The starting design is a 69-residue minibinder that rests its strands and loops against a loop-rich surface of a bacterial HIT family protein. Every structure and every gain or loss in binding described here is computed, and none has been measured.

Target sequence: MIAANPNCQFCTLPLSRCLRESDTCFTIHDAYPVTPLHTLIIPKRHVETYFDLNLEERRDVERHLMAERRAIITADCLVTGFNIGINCGEAAGQTVMHCHIHLIPRRSGDMDDPRGGVRGVLPDKRIY

Starting binder sequence: RPPRMIEEDGVLVVDLAAYSNPEYSLFAVKHNGRWYQVYVNGDEIEGIETDEEVKELILRLAKELIAAQ

This is the structural model for those sequences.
Amino acid sequence: MIAANPNCQFCTLPLSRCLRESDTCFTIHDAYPVTPLHTLIIPKRHVETYFDLNLEERRDVERHLMAERRAIITADCLVTGFNIGINCGEAAGQTVMHCHIHLIPRRSGDMDDPRGGVRGVLPDKRIY
Amino acid sequence: RPPRMIEEDGVLVVDLAAYSNPEYSLFAVKHNGRWYQVYVNGDEIEGIETDEEVKELILRLAKELIAAQ
């Protein structure tokens, strides 16, 4: 299969090494995990953000999220929560310009005070 | 089947066996309040017989990983 963008790390990834593959998406572990089993769900098509996904791609993302959550909880019973997030655009910290959805397992005590969750994208605004 | 866990002196090691393969074993390690994902090459486990030896190896590799950050 010819990569849509030969300079894109996700377009050139050998899919035989992914955790799960569907018609439009695949999953891998993040190379720089925030927590153990930090997982990326990635559309096969080279599109920049979540807002560029078509309906079938969004449905596949949902299926991957549910499947990977189940697999993670089965593999590590200490996982009791998740953060799901997507960096859309450079202003939101996107650095790889191929859409990828983060699934980040959370374990009790993995930070002193986890209140706020994704609000922590602006650290001074996490707690209100 | 519950994942195997080893805990001592503020170090918790969780065996992520479902994600291990012949090339490496995968572990989640909690140390000093932080969680790390640690890969252990099959060659490094050779000859290790006890849970304590496994824990010491995993902790050393986790500390090396932390230092490389």

The binder's Ala28, Trp35 and Gln37 gather around target Pro36, with Gln37 also hydrogen bonding to the backbone of target Leu37. Binder Leu16 and Tyr19 lie against that same leucine, while binder Pro3 and Met5 meet target Cys77 and Leu78, respectively. All mutations are in the binder, and each mutant is made from and compared with the best design so far, the incumbent.

## Mutant 1

Are p.Leu16Asn, p.Leu26Thr, p.Tyr36Val and p.Gln37Tyr together expected to enhance or reduce affinity? They are expected to reduce it greatly, and the starting design stays.

Binder Leu16 lies against target Leu37 and Asp76, and binder Gln37 against target Pro33 and Pro36, while the strand residues Leu26 and Tyr36 only graze the target. The mutant cannot be placed reliably. Lost nonpolar contact and a lost hydrogen bond are plausible causes, but no single mutation can be blamed.

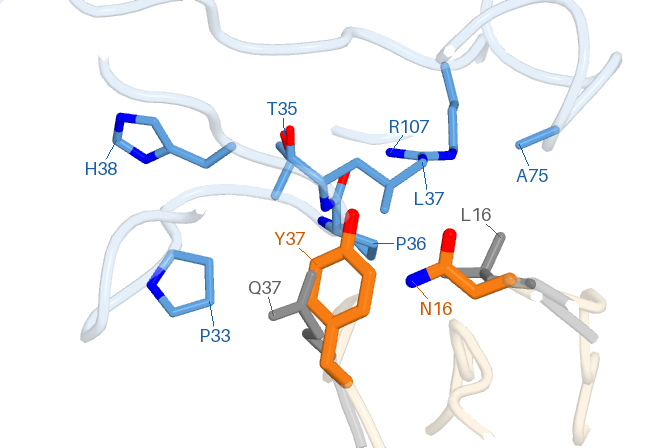
Mutations p.Gln37Tyr and p.Leu16Asn are overlaid on the incumbent's pose, with old side chains gray, new ones orange, and target residues, including Pro33, Pro36 and Leu37, blue. Here and below, any dashes link polar atoms that lie close in one sampled model; the text follows the consensus of the predictions, so the two can differ.

## Mutant 2

Does p.Leu16Tyr strengthen the binder's modelled hold on the target? No, predicted binding gets weaker, and the mutation is dropped.

Leucine in this binder loop fits against target Leu37 and Asp76. With tyrosine, no dependable arrangement emerges, suggesting that the interface as it stands does not readily accommodate the larger ring.

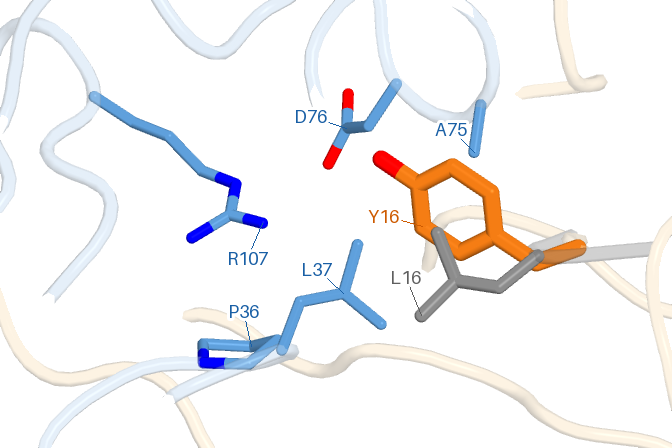
Mutation p.Leu16Tyr is overlaid on the incumbent's pose beside target Leu37, Asp76 and Arg107.

## Mutant 3

How would you characterise the binding outcome of p.Gln37Asn? Binding is predicted to be impaired, so the incumbent stands.

From the binder's fourth strand, Gln37 touches target Pro33 and Pro36 and reaches the backbone of target Leu37. Asparagine keeps the amide but is one carbon shorter, so it may fall short of that hydrogen bond. The mutant's placement is too uncertain to confirm this.

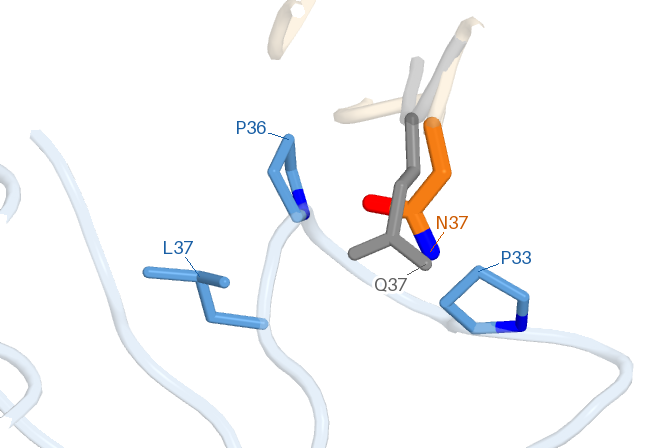
Mutation p.Gln37Asn is overlaid on the incumbent's pose near target Pro33, Pro36 and Leu37.

## Mutant 4

What does p.Gln37Glu do to how well the binder recognises the target? Predicted recognition suffers badly, and the mutant is set aside.

Glutamate has the reach of glutamine, but its charged side chain cannot donate a hydrogen bond. No reliable complex emerges, perhaps because the link to the backbone of target Leu37 needs a donor, or because a charge is costly beside target Pro33 and Pro36.

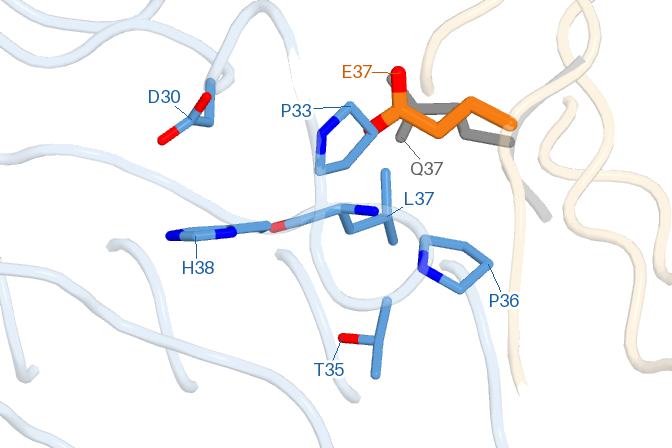
Mutation p.Gln37Glu is overlaid on the incumbent's pose among target Asp30, Pro33, Pro36 and Leu37.

## Mutant 5

Is p.Leu26Arg expected to raise or lower affinity? It is expected to lower it sharply, so leucine stays.

Leu26, on the binder's third strand, lightly brushes target His29 and Leu37. With arginine the binder has no well-defined position. A likely reading is that a long, charged side chain is hard to shelter beside the target's leucine.

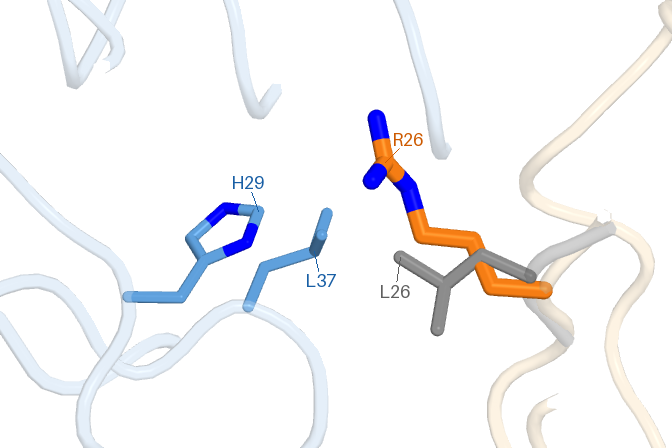
Mutation p.Leu26Arg is overlaid on the incumbent's pose next to target His29 and Leu37.

## Mutant 6

Do p.Pro3Met, p.Gly33Asn and p.Gln37Lys tighten the binder's modelled grip? No, computed binding weakens, and none is kept.

In the incumbent's loops, Pro3 meets target Cys77, and Gly33 skims target Gly109 and Asp110. The mutations alter the flexibility of both loops and replace the amide that bonds to target Leu37 with a charge. The resulting complex is uncertain, and their effects cannot be separated.

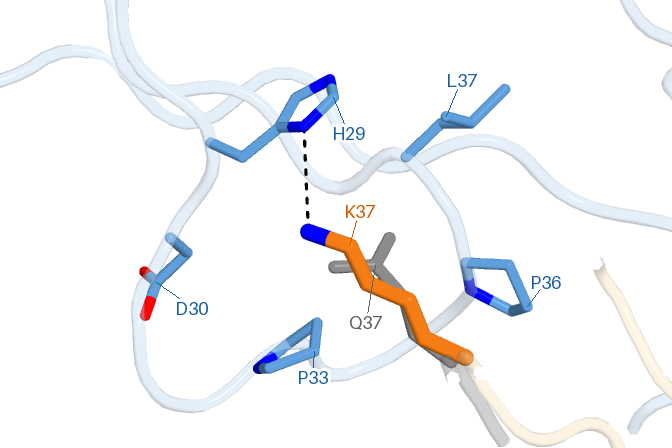
Mutation p.Gln37Lys is shown with target His29, Asp30, Pro33, Pro36 and Leu37.

## Mutant 7

What binding outcome would you expect from p.Ser20Gly? Predicted binding improves, and this mutant becomes the incumbent.

Neither serine nor glycine at this loop position keeps in touch with the target, so contacts do not explain the gain. Glycine allows more backbone conformations, which might help the neighbouring binder Tyr19 settle.

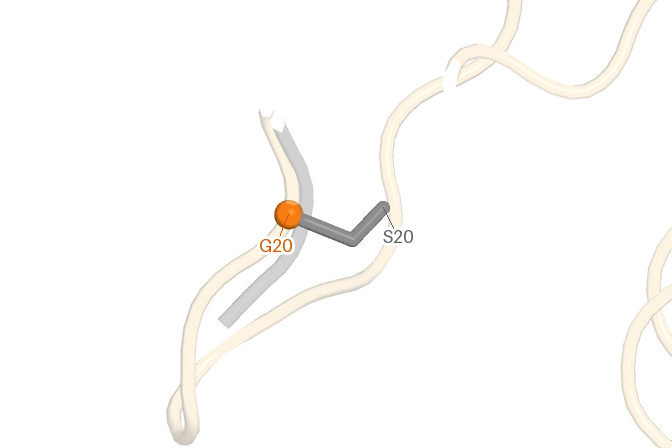
Mutation p.Ser20Gly is shown with no target residue near enough to draw.

## Mutant 8

How do p.Arg1Met, p.Leu16Tyr, p.Gln37Asn and p.Glu56Lys affect recognition of the target? Recognition is predicted to improve, and all four pass into the new incumbent.

The binder shifts. Its Tyr16 keeps leucine's contacts with target Leu37 and Asp76, adds Pro36, and hydrogen bonds to Asp76 and Arg107. Binder Asn37 still touches target Pro33 but bonds to the backbone of Asp30 instead of Leu37. Binder Met1 makes a backbone hydrogen bond with target Cys77, where arginine had no lasting contact. Position 56, in the binder's helix, stays out of the interface.

Elsewhere, binder Pro2 gains target Cys77 and Leu78, and binder Tyr19 gains target Ala71. Binder Met5 and Trp35 leave target Leu78, and Trp35 also leaves target Arg107.

Tyr16 and Asn37 each fare worse alone in the starting design. They may suit the shifted position as a pair, though the other mutations and the inherited Gly20 could also matter.

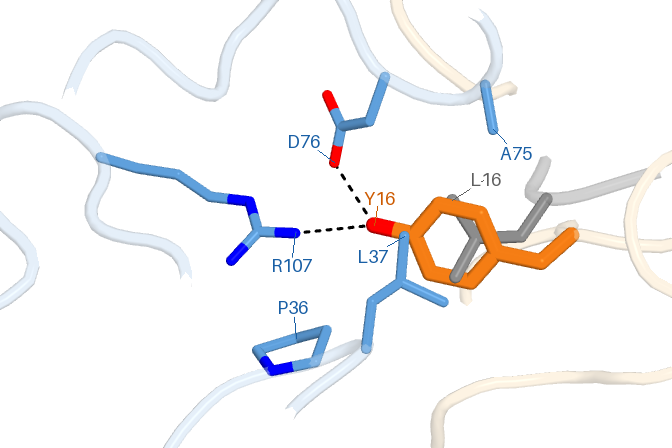
Mutation p.Leu16Tyr is shown among target Pro36, Leu37, Ala75, Asp76 and Arg107.

## Mutant 9

Should we expect p.Met1Val, p.Pro2Val and p.Val14Ile to enhance or reduce affinity? They are expected to enhance it, and all three are carried forward.

The backbone of binder Val1 now bonds to target Thr74 as well as Cys77. Binder Val2 keeps proline's contact with target Cys77 but loses Leu78, and Ile14, on the second strand, just reaches target Pro36. Valine favors an extended backbone, which may align the binder's tip with the target, although no mutation is isolated here.

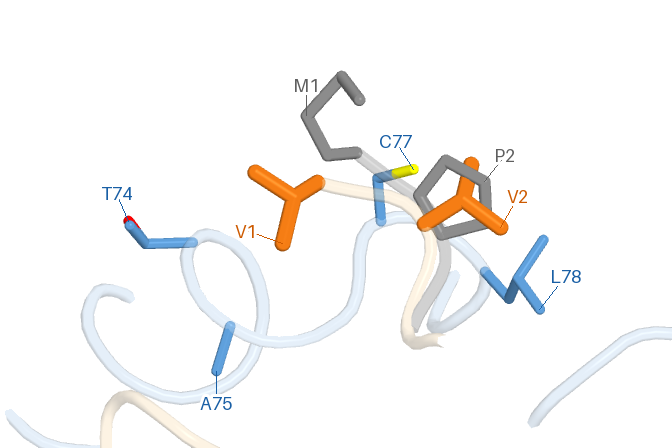
Mutations p.Met1Val and p.Pro2Val are shown beside target Thr74, Ala75, Cys77 and Leu78.

## Mutant 10

Does p.Pro3Arg give the binder a firmer predicted hold? No, computed binding is far weaker, and proline stays.

Binder Pro3 now rests on target Asp76 and Leu78, whereas arginine finds no lasting partner. Binder Val1 also loses its backbone bonds, and Val2 its contact with target Cys77. A new contact between binder Asn37 and target His29 does not compensate. Proline's rigid ring probably holds the whole N-terminal segment in place.

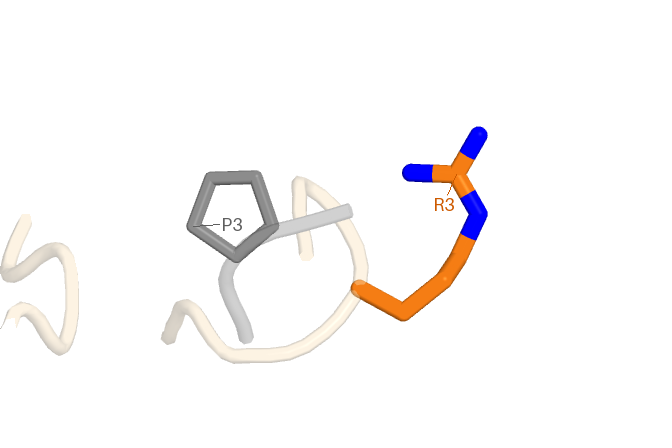
Mutation p.Pro3Arg is shown with the incumbent overlaid on the new pose and no target residue close enough to draw.

## Mutant 11

How would you describe binding after p.Tyr16Phe? It is predicted to be severely impaired, so the incumbent remains.

Phenylalanine keeps the ring that lies against target Pro36, Leu37 and Asp76, but lacks the hydroxyl that bonds to Asp76 and Arg107. That small deletion leaves the binder without a trustworthy placement, strongly suggesting that these hydrogen bonds anchor it.

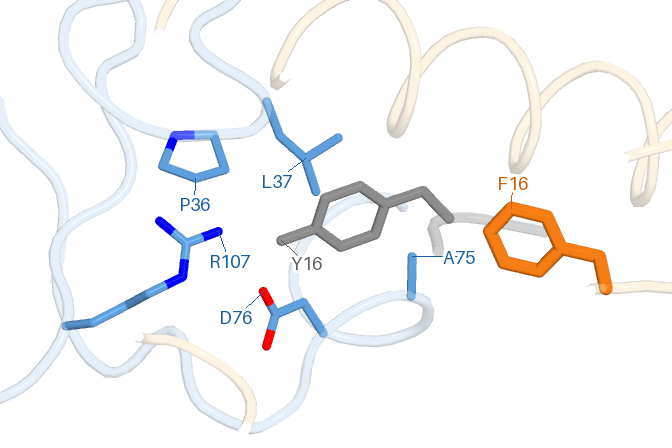
Mutation p.Tyr16Phe is overlaid on the incumbent's pose near target Pro36, Leu37, Asp76 and Arg107.

## Mutant 12

What happens to recognition with p.Val1Leu, p.Pro3Val, p.Tyr16Val and p.Leu26Phe? Modelled recognition suffers greatly, and the set is discarded.

The binder sits differently, with none of the four new residues steadily engaging the target. Gone are its tip's bonds to target Thr74 and Cys77 and its tyrosine's bonds to target Asp76 and Arg107. Losing Pro3 and Tyr16 could be explanation enough, so this says little about phenylalanine at position 26.

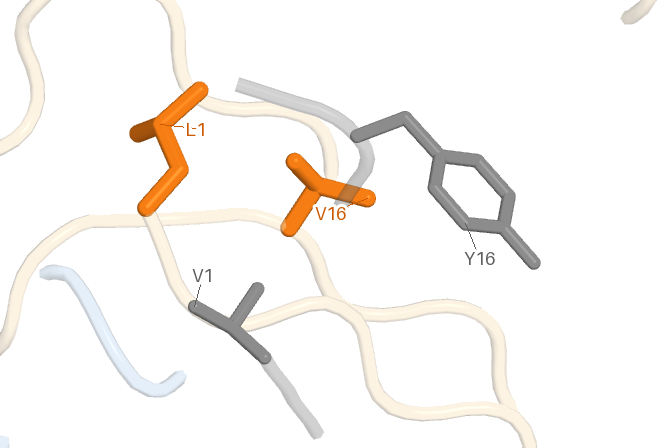
Mutations p.Tyr16Val and p.Val1Leu are shown with the incumbent overlaid on the new pose and no target residue within drawing range.

## Mutant 13

Are p.Arg4Leu, p.Tyr16Leu and p.Asn37Gln expected to increase or decrease affinity? A large decrease is expected, and none is retained.

Binder Leu16 and Gln37 recover their starting contacts, while loop position 4 has no stable contact before or after. The binder shifts, bringing its Ile14 against target Asp76 and Leu78 and its Trp35 against Leu78. It gives up hydrogen bonds to target Asp30, Thr74, Asp76, Cys77 and Arg107, which suggests that the tip's attachment depends on how the centre is seated.

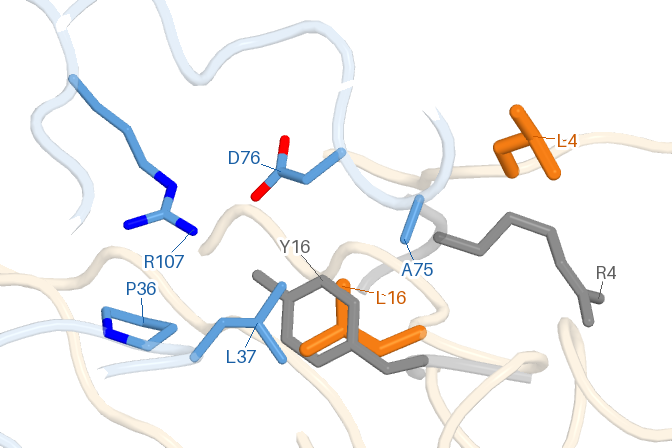
Mutations p.Tyr16Leu and p.Arg4Leu are shown with target Pro36, Leu37, Asp76 and Arg107.

## Mutant 14

Does p.Val1Arg strengthen the modelled attachment? No, predicted binding stays roughly where it was, and valine is kept.

Arginine preserves the backbone bond to target Cys77 but not the one to Thr74. This binder position works largely through its main chain, which may explain why it tolerates such a different side chain.

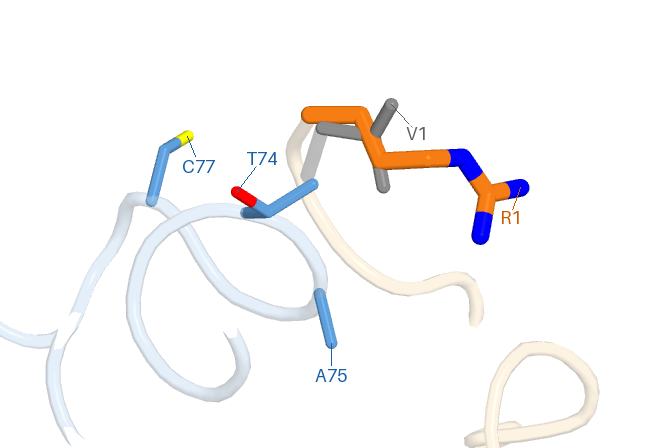
Mutation p.Val1Arg is shown beside target Thr74, Ala75 and Cys77.

## Mutant 15

What is the binding outcome of p.Val1Gln, p.Tyr24Glu, p.Arg34Met and p.Asn37Trp? Computed binding is heavily impaired, leaving the incumbent in place.

Binder Tyr24 and Arg34 only brush target Ser16 and Tyr32, respectively, and Val1 bonds through its backbone. Tryptophan at 37 is a natural suspect, since it puts a bulky ring where a small amide bonds to target Asp30. With four mutations and no reliable complex, that remains a guess.

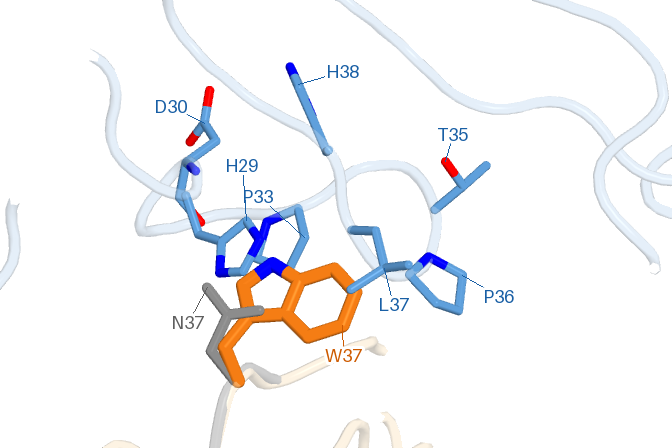
Mutation p.Asn37Trp is overlaid on the incumbent's pose among target His29, Asp30, Pro33 and Pro36.

## Mutant 16

How well is the target recognised after p.Tyr16Glu, p.Leu26Ser, p.Asn37Ser and p.Tyr39Leu? Predicted recognition is much poorer, and the mutant is dropped.

Its position on the target is unresolved. Glutamate at 16 could repel target Asp76, while the serines offer less surface toward target Leu37 and less reach toward Asp30. The fourth strand also loses Tyr39, which leans on target Arg17. Any of these may contribute.

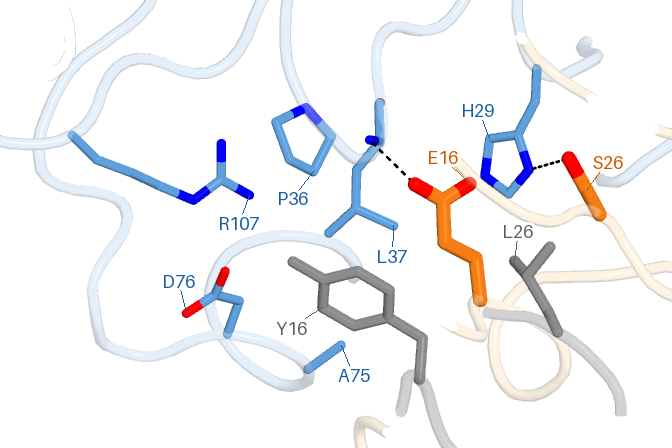
Mutations p.Tyr16Glu and p.Leu26Ser are overlaid on the incumbent's pose near target His29, Leu37, Asp76 and Arg107.

## Mutant 17

Is p.Leu26Tyr expected to be affinity-enhancing or affinity-reducing? It is expected to be enhancing, and the mutant becomes the incumbent.

Where binder Leu26 only grazes target His29 and Leu37, tyrosine settles against both. Its longer, flat side chain appears to fill spare room without the charge that arginine brings.

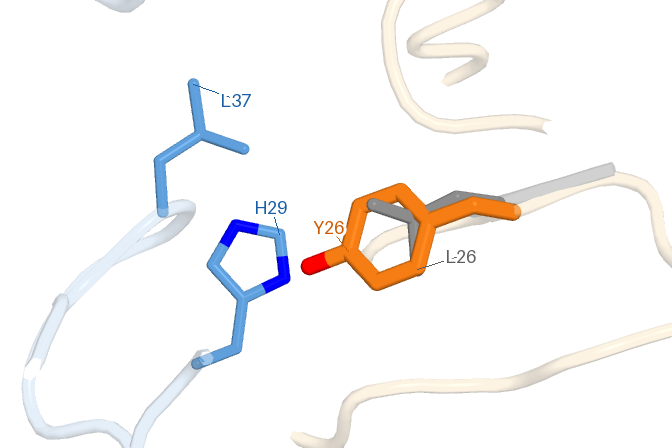
Mutation p.Leu26Tyr is shown with target His29 and Leu37.

## What the target wants

Mutant 17 is the best design overall, with far better predicted binding than the start. It carries p.Arg1Val, p.Pro2Val, p.Val14Ile, p.Leu16Tyr, p.Ser20Gly, p.Leu26Tyr, p.Gln37Asn and p.Glu56Lys.

Final binder sequence: VVPRMIEEDGVLVIDYAAYGNPEYSYFAVKHNGRWYNVYVNGDEIEGIETDEEVKKLILRLAKELIAAQ

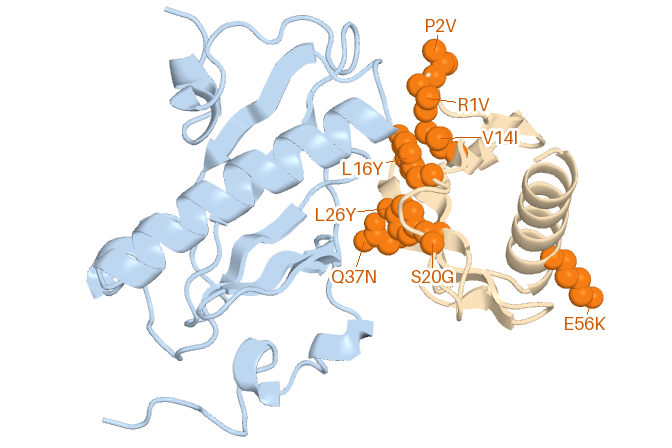
The whole final complex is shown with the target pale blue, the binder pale orange, and side chains that differ from the start as orange spheres.

The predictions favor a binder that covers target Pro36 and Leu37 with uncharged, mostly aromatic side chains. Binder Tyr19 and Tyr26 lie on target His29 and Leu37, while binder Ala28 and Trp35 meet target Pro36. Position 16 calls for tyrosine, whose hydroxyl reaches target Asp76 and Arg107, accompanied by a short amide at 37 for the backbone of target Asp30. Neither helps the starting design alone.

At the edge, the predictions favor proline at binder position 3 and an N-terminal backbone that pairs with target Cys77, with some freedom in the first side chain. Glycine is preferred to serine at 20. Binder Glu46 forms a modelled salt bridge with target Arg17, though no mutant tests it.

The predictions argue against removing the hydroxyl of Tyr16, trading Pro3 for arginine, or putting a charge at 26 or 37, and less certainly against a bulky ring at 37.